Student: The target site has a glycine in the middle of a helix, leaving a spot with no side chain. What protein is this?

Tutor: It is the putative lactose-specific phosphotransferase enzyme IIA component from Amygdalobacter. All structures and binding outcomes here come from computation, not measurement.

Student: The target reads: MDDLELIFCQIIAQAGTAKSNYIEAMRCAREADFAKAESLINEANPAFMKAHEAHRELLVKEADGEKIPFSLLLMHAEDQLNSAEIFKTISEETLATMCTLLAKK

Our first parent sequence, a 78-residue minibinder, reads: DKKDKDKKDKDKKSKKDKKKLSKKKAEILAEIVIAAAKIIARIAKSGGSSPASLLLIRVYLDTLQDLFILAKRLLNNN

Folding the sequences together gives this model.
């Protein structure tokens, strides 16, 4: 396994960790457990940043003239990083929405 | 003697590179195991039958499948 494949695996694994926490945060927000929802988002953010930093390593390699070959693993890593970013936004908006709605009642 | 020393130096550098790669591989595998364990626990806790609960369970299962595929890949490419 070469260094590029390890970077792809790191992106997918860290993105998966982040997504799992963001999703669980949304579940907690639905149950009005806002403290736990916020804690899960705060736990997810470092994993998301690790995935993003691993992806940045690919950008640096390409900027240095290295050609990053296409592979299904690379495309999956890109998809999972993007998915994790979407779930980050959705979990944050879900928590904010639930807090606003329940504070009104 | 000189040829043997140059071969020994190349072997030492290659062994050091393998050890660094193996350590990074082990770190990623540990992260995968921890993530999978958390997801399994969250799936086991999920007993709801609502459409929203089913969507979340499906995403957890897809993520867990990814993690198992990655673990298999890391272990088979030692």
């Amino acid at each position: 396994m070469d260094d590029l494949e390890l970077i792809f695996c790191q992106i997918i694994a860290q993105a998966g960790t982040a997504k799992s926490n963001y999703i669980e945060a949304m579940r907690c927000a639905r149950e009005a457990d806002f403290a736990k929802a916020e804690s899960l988002i705060n736990e997810a953010n470092p994993a998301f940043m690790k995935a993003h930093e691993a992806h940045r390593e690919l950008l640096v390699k390409e900027a240095d003239g290295e050609k990053i070959p296409f592979s299904l693993l690379l495309m999956h890593a890109e998809d999972q990083l993007n998915s994790a970013e979407i779930f980050k936004t959705i979990s944050e908006e879900t928590l904010a929405t639930m807090c606003t709605l329940l504070a009104k009642k | 003697d000189k040829k043997d020393k140059d071969k020994k130096d190349k072997d030492k550098k290659s062994k050091k590179d393998k050890k660094k790669l193996s350590k990074k591989k082990a770190e990623i595998l540990a992260e995968i195991v921890i993530a999978a364990a958390k997801i399994i626990a969250r799936i086991a806790k999920s007993g709801g039958s609502s459409p929203a609960s089913l969507l979340l369970i499906r995403v957890y299962l897809d993520t867990l499948q990814d993690l198992f595929i990655l673990a298999k890949r890391l272990l088979n490419n030692n």

The first trial is Ile28→Tyr + Asn77→Tyr. Binder Ile28 rests against target Leu6 and Gln10, and Asn77 against Met1. Would one anticipate a drop in predicted binding?

Tutor: Yes, much weaker binding is predicted, and no reliable complex emerges. A bulky ring may not fit where isoleucine sits, but either replacement could be responsible. The parent sequence stays.

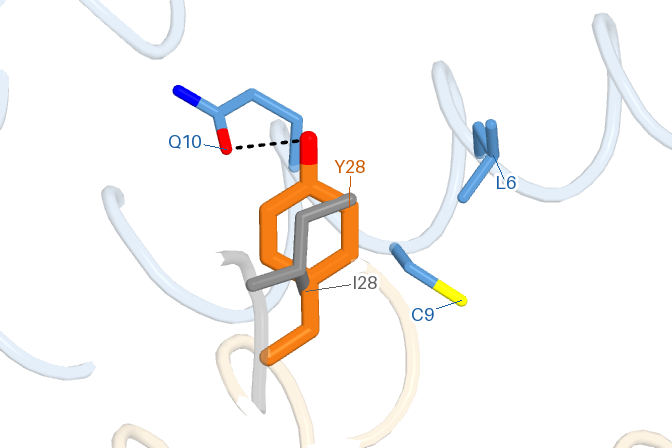
Ile28→Tyr near target Leu6, Cys9 and Gln10, with the old side chain gray, the new one orange and target residues blue. Dashes in these pictures mark polar contacts in a single prediction; the text counts only contacts that most of the models share.

Student: Binder Thr63, in the second helix, lies against that glycine, target Gly16. Is the interaction likely to be reinforced by Thr63→Ile?

Tutor: Yes, likely reinforced. Ile63 covers Gly16 and also reaches target Lys19 and Ser20, while binder Asp66 gains contact with Ile12. Glycine leaves room on the helix surface, and the larger, nonpolar isoleucine probably fills it better. This becomes the parent sequence.

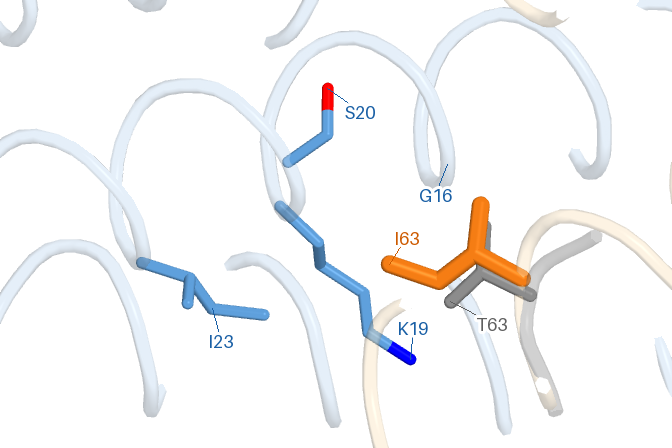
Thr63→Ile beside target Gly16, Lys19, Ser20 and Ile23.

Student: Binder Arg73 forms a salt bridge with target Glu5 and touches Leu73. What's the binding verdict on Arg73→Ala?

Tutor: Indifferent: no real change is predicted, so we keep arginine. Alanine makes no lasting target contact, though binder Ile28 picks up Gln10 and Ile32 picks up Ala13. The salt bridge seems dispensable, perhaps because water competes for charges at the edge of an interface.

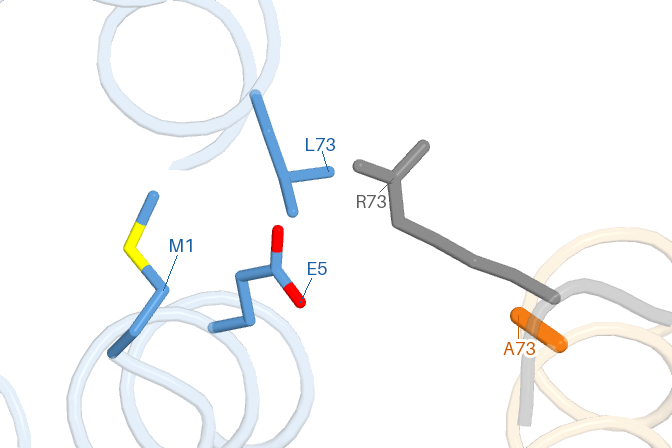
Arg73→Ala with target Met1, Glu5 and Leu73.

Student: In the first helix, binder Ile39 sits against target Ser20. Does Ile39→Gln confer improved recognition?

Tutor: No, predicted recognition worsens sharply, with no dependable docking, and we reject it. Although serine is polar, this spot seems to need nonpolar packing. Glutamine may bury an amide without suitable hydrogen-bond partners, or weaken the packing between the binder's own helices.

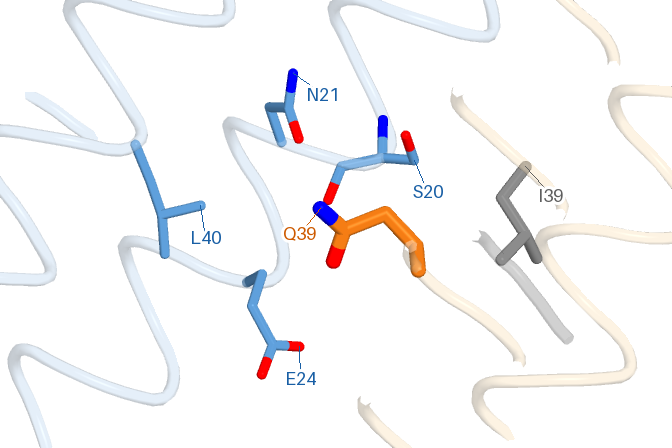
Ile39→Gln overlaid on the parent's pose, near target Ser20, Asn21, Glu24 and Leu40.

Student: Take Leu21→Trp + Lys25→Met + Tyr60→Leu. Binder Leu21 touches target Asp2 and Leu6, Lys25 touches Leu6, and Tyr60 contacts Ser20 and Ile23 while hydrogen-bonding to Glu24. Should we anticipate poorer predicted binding?

Tutor: Yes, far poorer binding is expected, and the binder's placement becomes uncertain. Tryptophan may crowd the area around Leu6, and leucine has no hydrogen-bonding side chain, but the effects cannot be separated. None is kept.

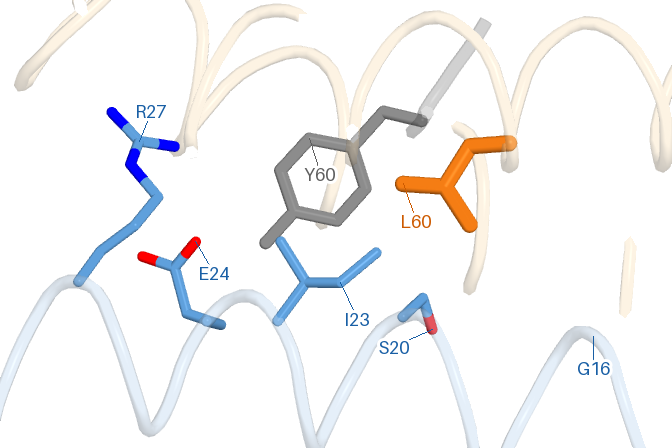
Tyr60→Leu overlaid on the parent's pose, near target Ser20, Ile23 and Glu24.

Student: Binder Leu70 contacts target Cys9, Ile12 and Ala13. Is Leu70→Val likely to strengthen the interaction?

Tutor: Yes, it is likely strengthened, and valine joins the parent sequence. Val70 keeps Cys9 and Ile12 but gives up Ala13. Binder Ile32 now meets Ala13, Ile28 meets Gln10, and Glu31 forms a salt bridge with Lys50, while Lys25 loses Leu6 and Val59 loses Phe87. The smaller side chain may let the helices settle more snugly.

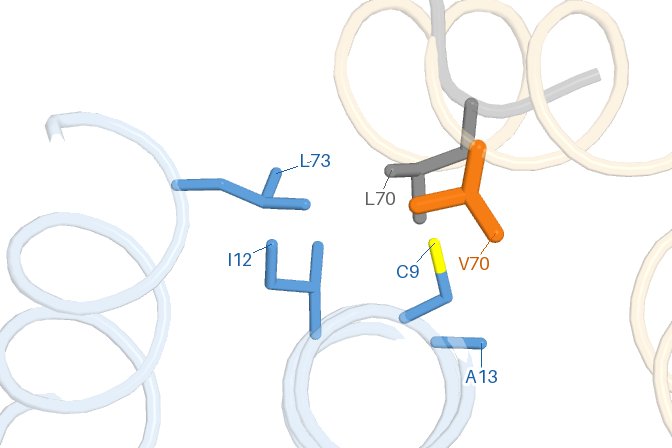
Leu70→Val facing target Cys9, Ile12 and Ala13.

Student: Binder Leu56 leans on target Arg27. What's the verdict on Leu56→Glu?

Tutor: Indifferent: predicted binding hardly moves, so leucine stays. Glu56 touches Ile23 and Arg27 and forms salt bridges with Arg27 and Arg30, and binder Val59 regains Phe87. The attraction may only repay the cost of stripping water from those charges.

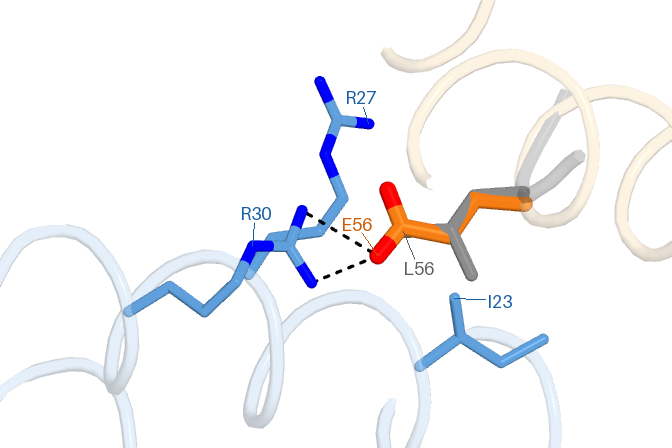
Leu56→Glu with target Ile23, Arg27 and Arg30.

Student: Binder Asn77, in the tail, only grazes target Met1. Does Asn77→Ser improve recognition?

Tutor: No, predicted recognition is unaffected, and the parent sequence stands. Serine does settle against Met1, but a small contact between two chain ends, which are often mobile, probably counts for little.

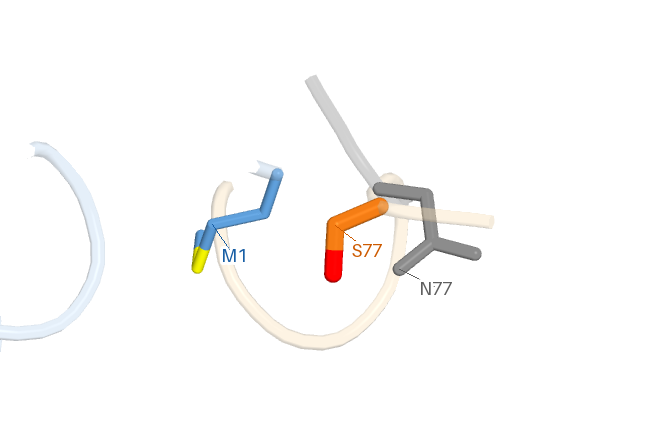
Asn77→Ser beside target Met1.

Student: Now Ile28→Leu + Arg73→Ile. Binder Ile28 contacts target Leu6 and Gln10, while Arg73 pairs with Glu5 and touches Cys9 and Leu73. Would one anticipate a loss of predicted binding?

Tutor: No, better binding is predicted, and both are carried forward. Leu28 contacts Cys9 and Gln10, and Ile73 lies against Glu5, Cys9 and Leu73 without the salt bridge. Binder Leu74 moves from Met1 to Cys9, and Lys25 regains Leu6. Closer nonpolar packing around Cys9 is a plausible reason, though the credit belongs to the pair.

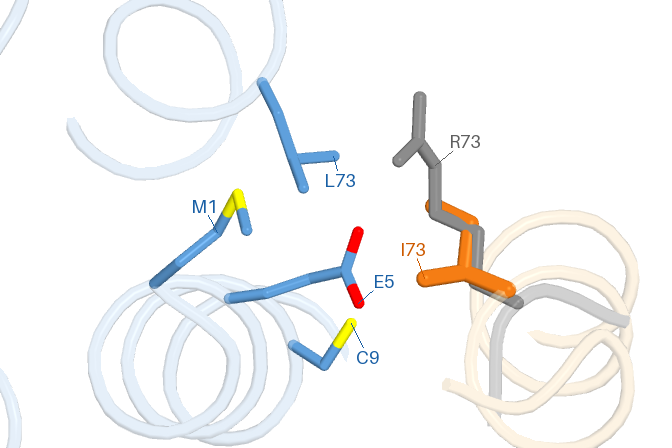
Arg73→Ile among target Met1, Glu5, Cys9 and Leu73.

Student: In this parent sequence, binder Leu56 touches target Ile23 and Arg27. Is Leu56→Glu likely to reinforce the interaction here?

Tutor: No, it is likely left as is, and leucine remains. Glutamate keeps both contacts and adds a salt bridge with Arg30. On two backgrounds, then, complementing the target's arginines brings no clear predicted advantage.

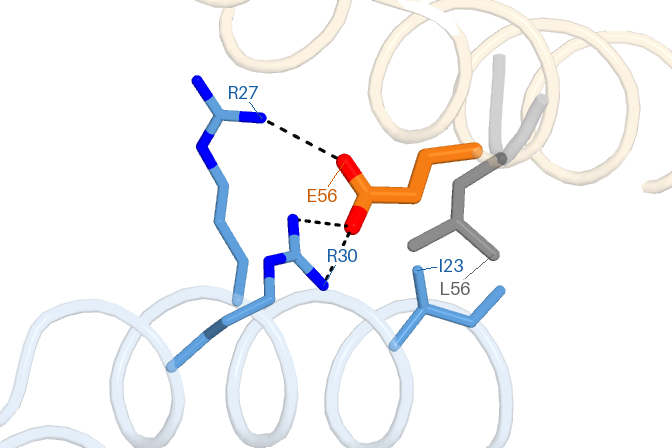
Leu56→Glu near target Ile23, Arg27 and Arg30.

Student: What's the verdict on Leu21→Phe + Ala52→Tyr + Leu56→Val? Binder Leu21 touches target Leu6, Ala52 just brushes Arg30, and Leu56 meets Ile23 and Arg27.

Tutor: Indifferent: no real change is expected, and none is adopted. Phe21 reaches Asp2 as well as Leu6, Tyr52 lies against Arg30, and Val56 retains only Arg27. These outlying positions may be tolerant, or gains and losses may cancel.

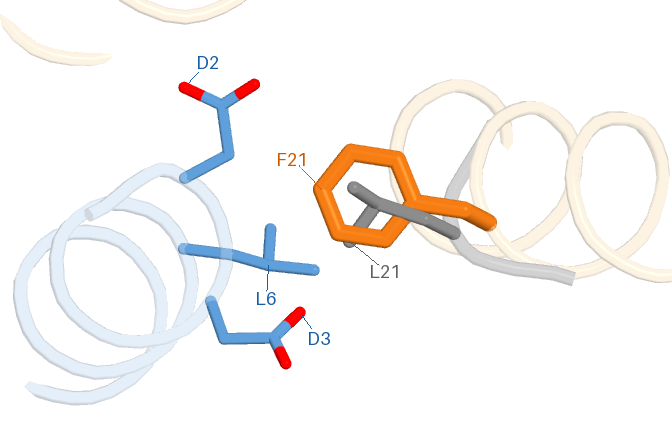
Leu21→Phe with target Asp2, Asp3 and Leu6.

Student: Does Leu56→Lys + Asp66→Leu + Leu67→Tyr improve recognition? Binder Leu56 contacts target Ile23 and Arg27, Asp66 touches Ile12 and hydrogen-bonds to His76, and Leu67 covers Ala13.

Tutor: No, predicted recognition is far worse, with no trustworthy arrangement of the chains, so we discard all three. Lysine brings positive charge toward arginines, leucine cannot make the bond to His76, and tyrosine may be too large over Ala13. Any of these could contribute.

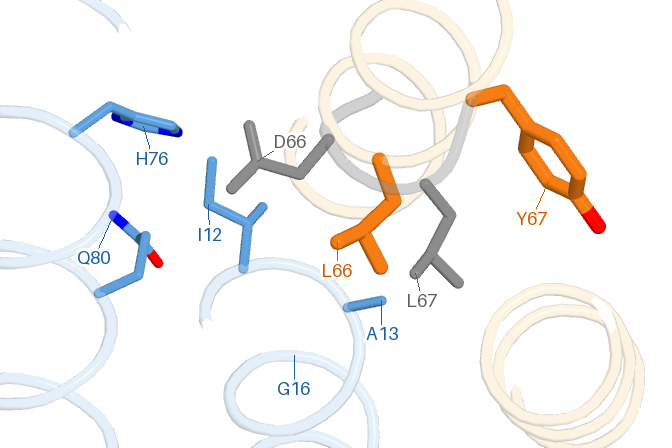
Asp66→Leu + Leu67→Tyr overlaid on the parent's pose, near target Ile12, Ala13 and His76.

Student: Consider Arg42→Asn + Ser50→Leu + Leu56→Tyr. Binder Arg42 hydrogen-bonds to target Asn21 and the Ser20 backbone and touches Glu24. Ser50 skims Arg30, and Leu56 still meets Ile23 and Arg27. Is this variant expected to bind less well than the parent sequence?

Tutor: Yes, much weaker binding is predicted, without a convincing complex. Asparagine is probably too short to reproduce arginine's hydrogen bonds, although the loop leucine or the tyrosine could also be at fault. The parent sequence is unchanged.

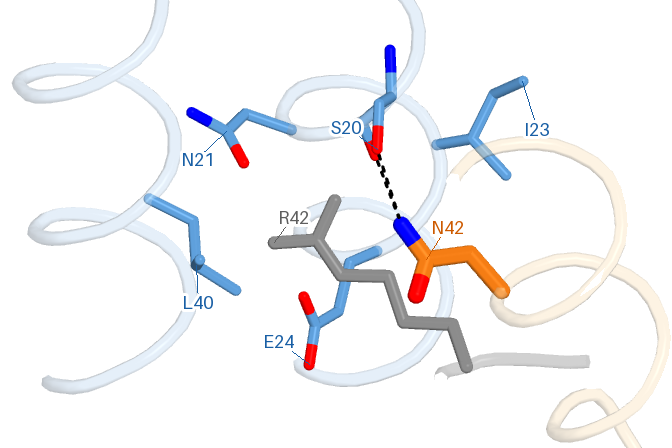
Arg42→Asn near target Ser20, Asn21 and Glu24.

Student: Binder Asp66 contacts target Ile12 and bonds to His76, and Val70 rests on Cys9 and Ile12. Is Asp66→Tyr + Val70→Phe likely to reinforce the interaction?

Tutor: No, it is likely undermined severely, and the binder finds no well-defined position. Two rings a helical turn apart may hold the helix off the target. That fits the earlier preference for valine over leucine, but losing aspartate could matter too. Neither is kept.

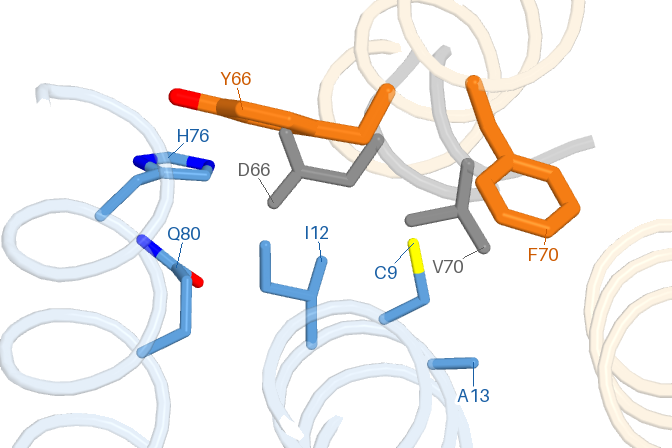
Asp66→Tyr + Val70→Phe overlaid on the parent's pose, near target Cys9, Ile12 and His76.

Student: Binder Asn78 ends the chain and has no persistent target contact. What's the verdict on Asn78→Gln?

Tutor: Indifferent: predicted binding is about the same, so asparagine stays. Glutamine makes no lasting contact either, as might be expected for a similar side chain outside the interface.

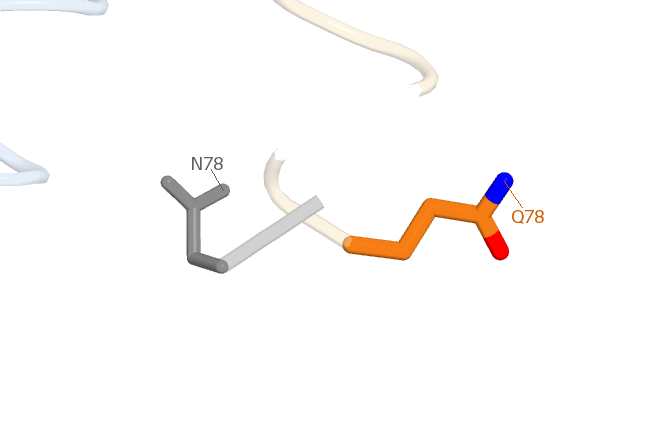
Asn78→Gln, with the parent overlaid on the variant's pose and no target residue close enough to draw.

Student: Binder Ala35 sits against target Thr17. Does Ala35→Leu improve recognition?

Tutor: No, predicted recognition worsens, and we keep alanine. Leucine still touches Thr17, but binder Lys25 loses Leu6 and Glu31 loses its salt bridge with Lys50. Both lie along the same binder helix, suggesting that the extra bulk nudges it away from the target.

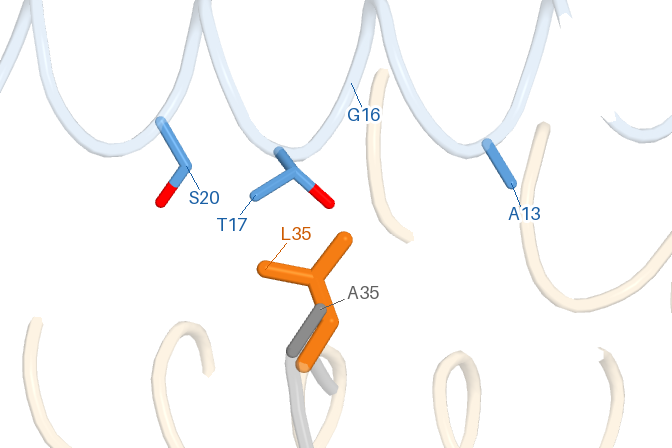
Ala35→Leu facing target Ala13, Gly16, Thr17 and Ser20.

Student: Binder Leu28 contacts target Cys9 and Gln10, and Lys38 forms a salt bridge with Glu43. Would one anticipate poorer predicted binding from Leu28→Lys + Lys38→Arg?

Tutor: Yes, far poorer binding is expected, with no credible docking, and both are dropped. Arginine preserves the charge at 38, so I suspect the lysine, which brings charge into the packing around Cys9 and toward target Lys50. The trial does not isolate it, however.

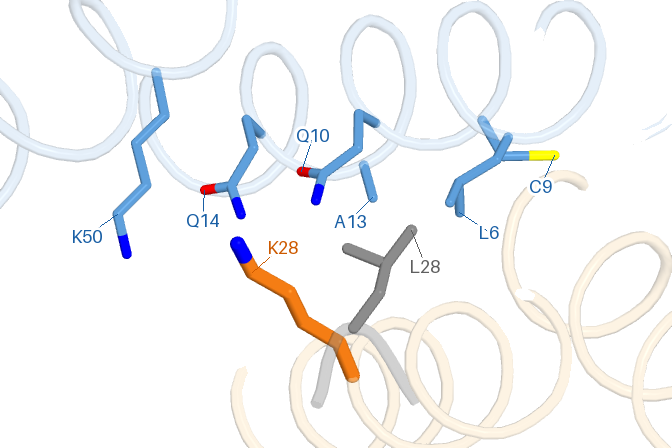
Leu28→Lys overlaid on the parent's pose, near target Cys9, Gln10 and Lys50.

Student: Is Val59→Leu + Tyr60→Gln + Asn77→Ser likely to reinforce the interaction? Binder Val59 touches target Ile23, Tyr60 contacts Ser20 and Ile23 and hydrogen-bonds to Glu24, and Asn77 currently has no stable contact.

Tutor: Yes, likely reinforced, and all three enter the parent sequence. Leu59 spans Ile23 and Phe87. Gln60 keeps the packing on Ser20 and Ile23 but hydrogen-bonds to Ser20's side chain and backbone instead of Glu24. Ser77 touches Met1. Elsewhere, binder Arg42 gains packing against Asn21, while Lys25 loses Leu6 and Lys38 loses its salt bridge. Serine alone made no real difference earlier, so the gain probably comes from position 59, position 60 or both.

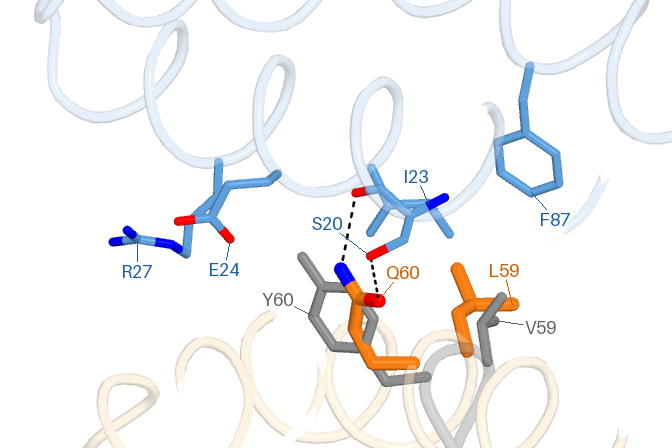
Tyr60→Gln + Val59→Leu with target Ser20, Ile23, Glu24 and Phe87.

Student: Which design comes out best overall?

Tutor: That one, which carries Ile28→Leu + Val59→Leu + Tyr60→Gln + Thr63→Ile + Leu70→Val + Arg73→Ile + Asn77→Ser. It is predicted to bind far better than the start, and its interface is modelled with confidence. It reads: DKKDKDKKDKDKKSKKDKKKLSKKKAELLAEIVIAAAKIIARIAKSGGSSPASLLLIRLQLDILQDLFIVAKILLNSN

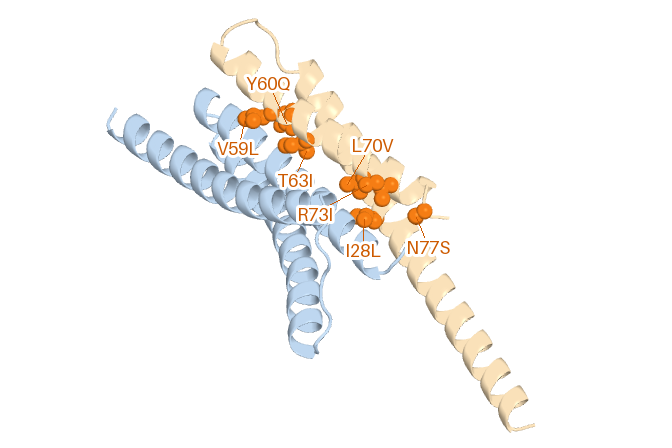
The whole final complex, with the target pale blue, the binder pale orange and side chains that differ from the start as orange spheres.

Student: So what does this target want from a binder?

Tutor: The predictions favor two helices fitted closely along the target stretch from Cys9 to Ile23, using mostly aliphatic side chains of carefully matched size. Single replacements give the clearest evidence: on the binder, isoleucine at 63 over Gly16, compact valine at 70 against Cys9 and Ile12, small alanine at 35 against Thr17, and nonpolar isoleucine at 39 against Ser20.

Combined replacements also support binder Leu28 and Ile73 around Cys9, and Leu59 against Ile23 and Phe87 alongside Gln60 bonding to Ser20. The modelled hydrogen bonds from binder Arg42 to Ser20 and Asn21, and from Asp66 to His76, look worth preserving, though neither residue is tested alone.

The predictions give little reason to pursue salt bridges with target Glu5, Arg27 or Arg30, or to fine-tune the binder's tail. They disfavor leucine's bulk at binder position 35 and a polar amide at 39 and, less certainly, aromatic rings at 28, 66, 67 and 70 or positive charge at 28.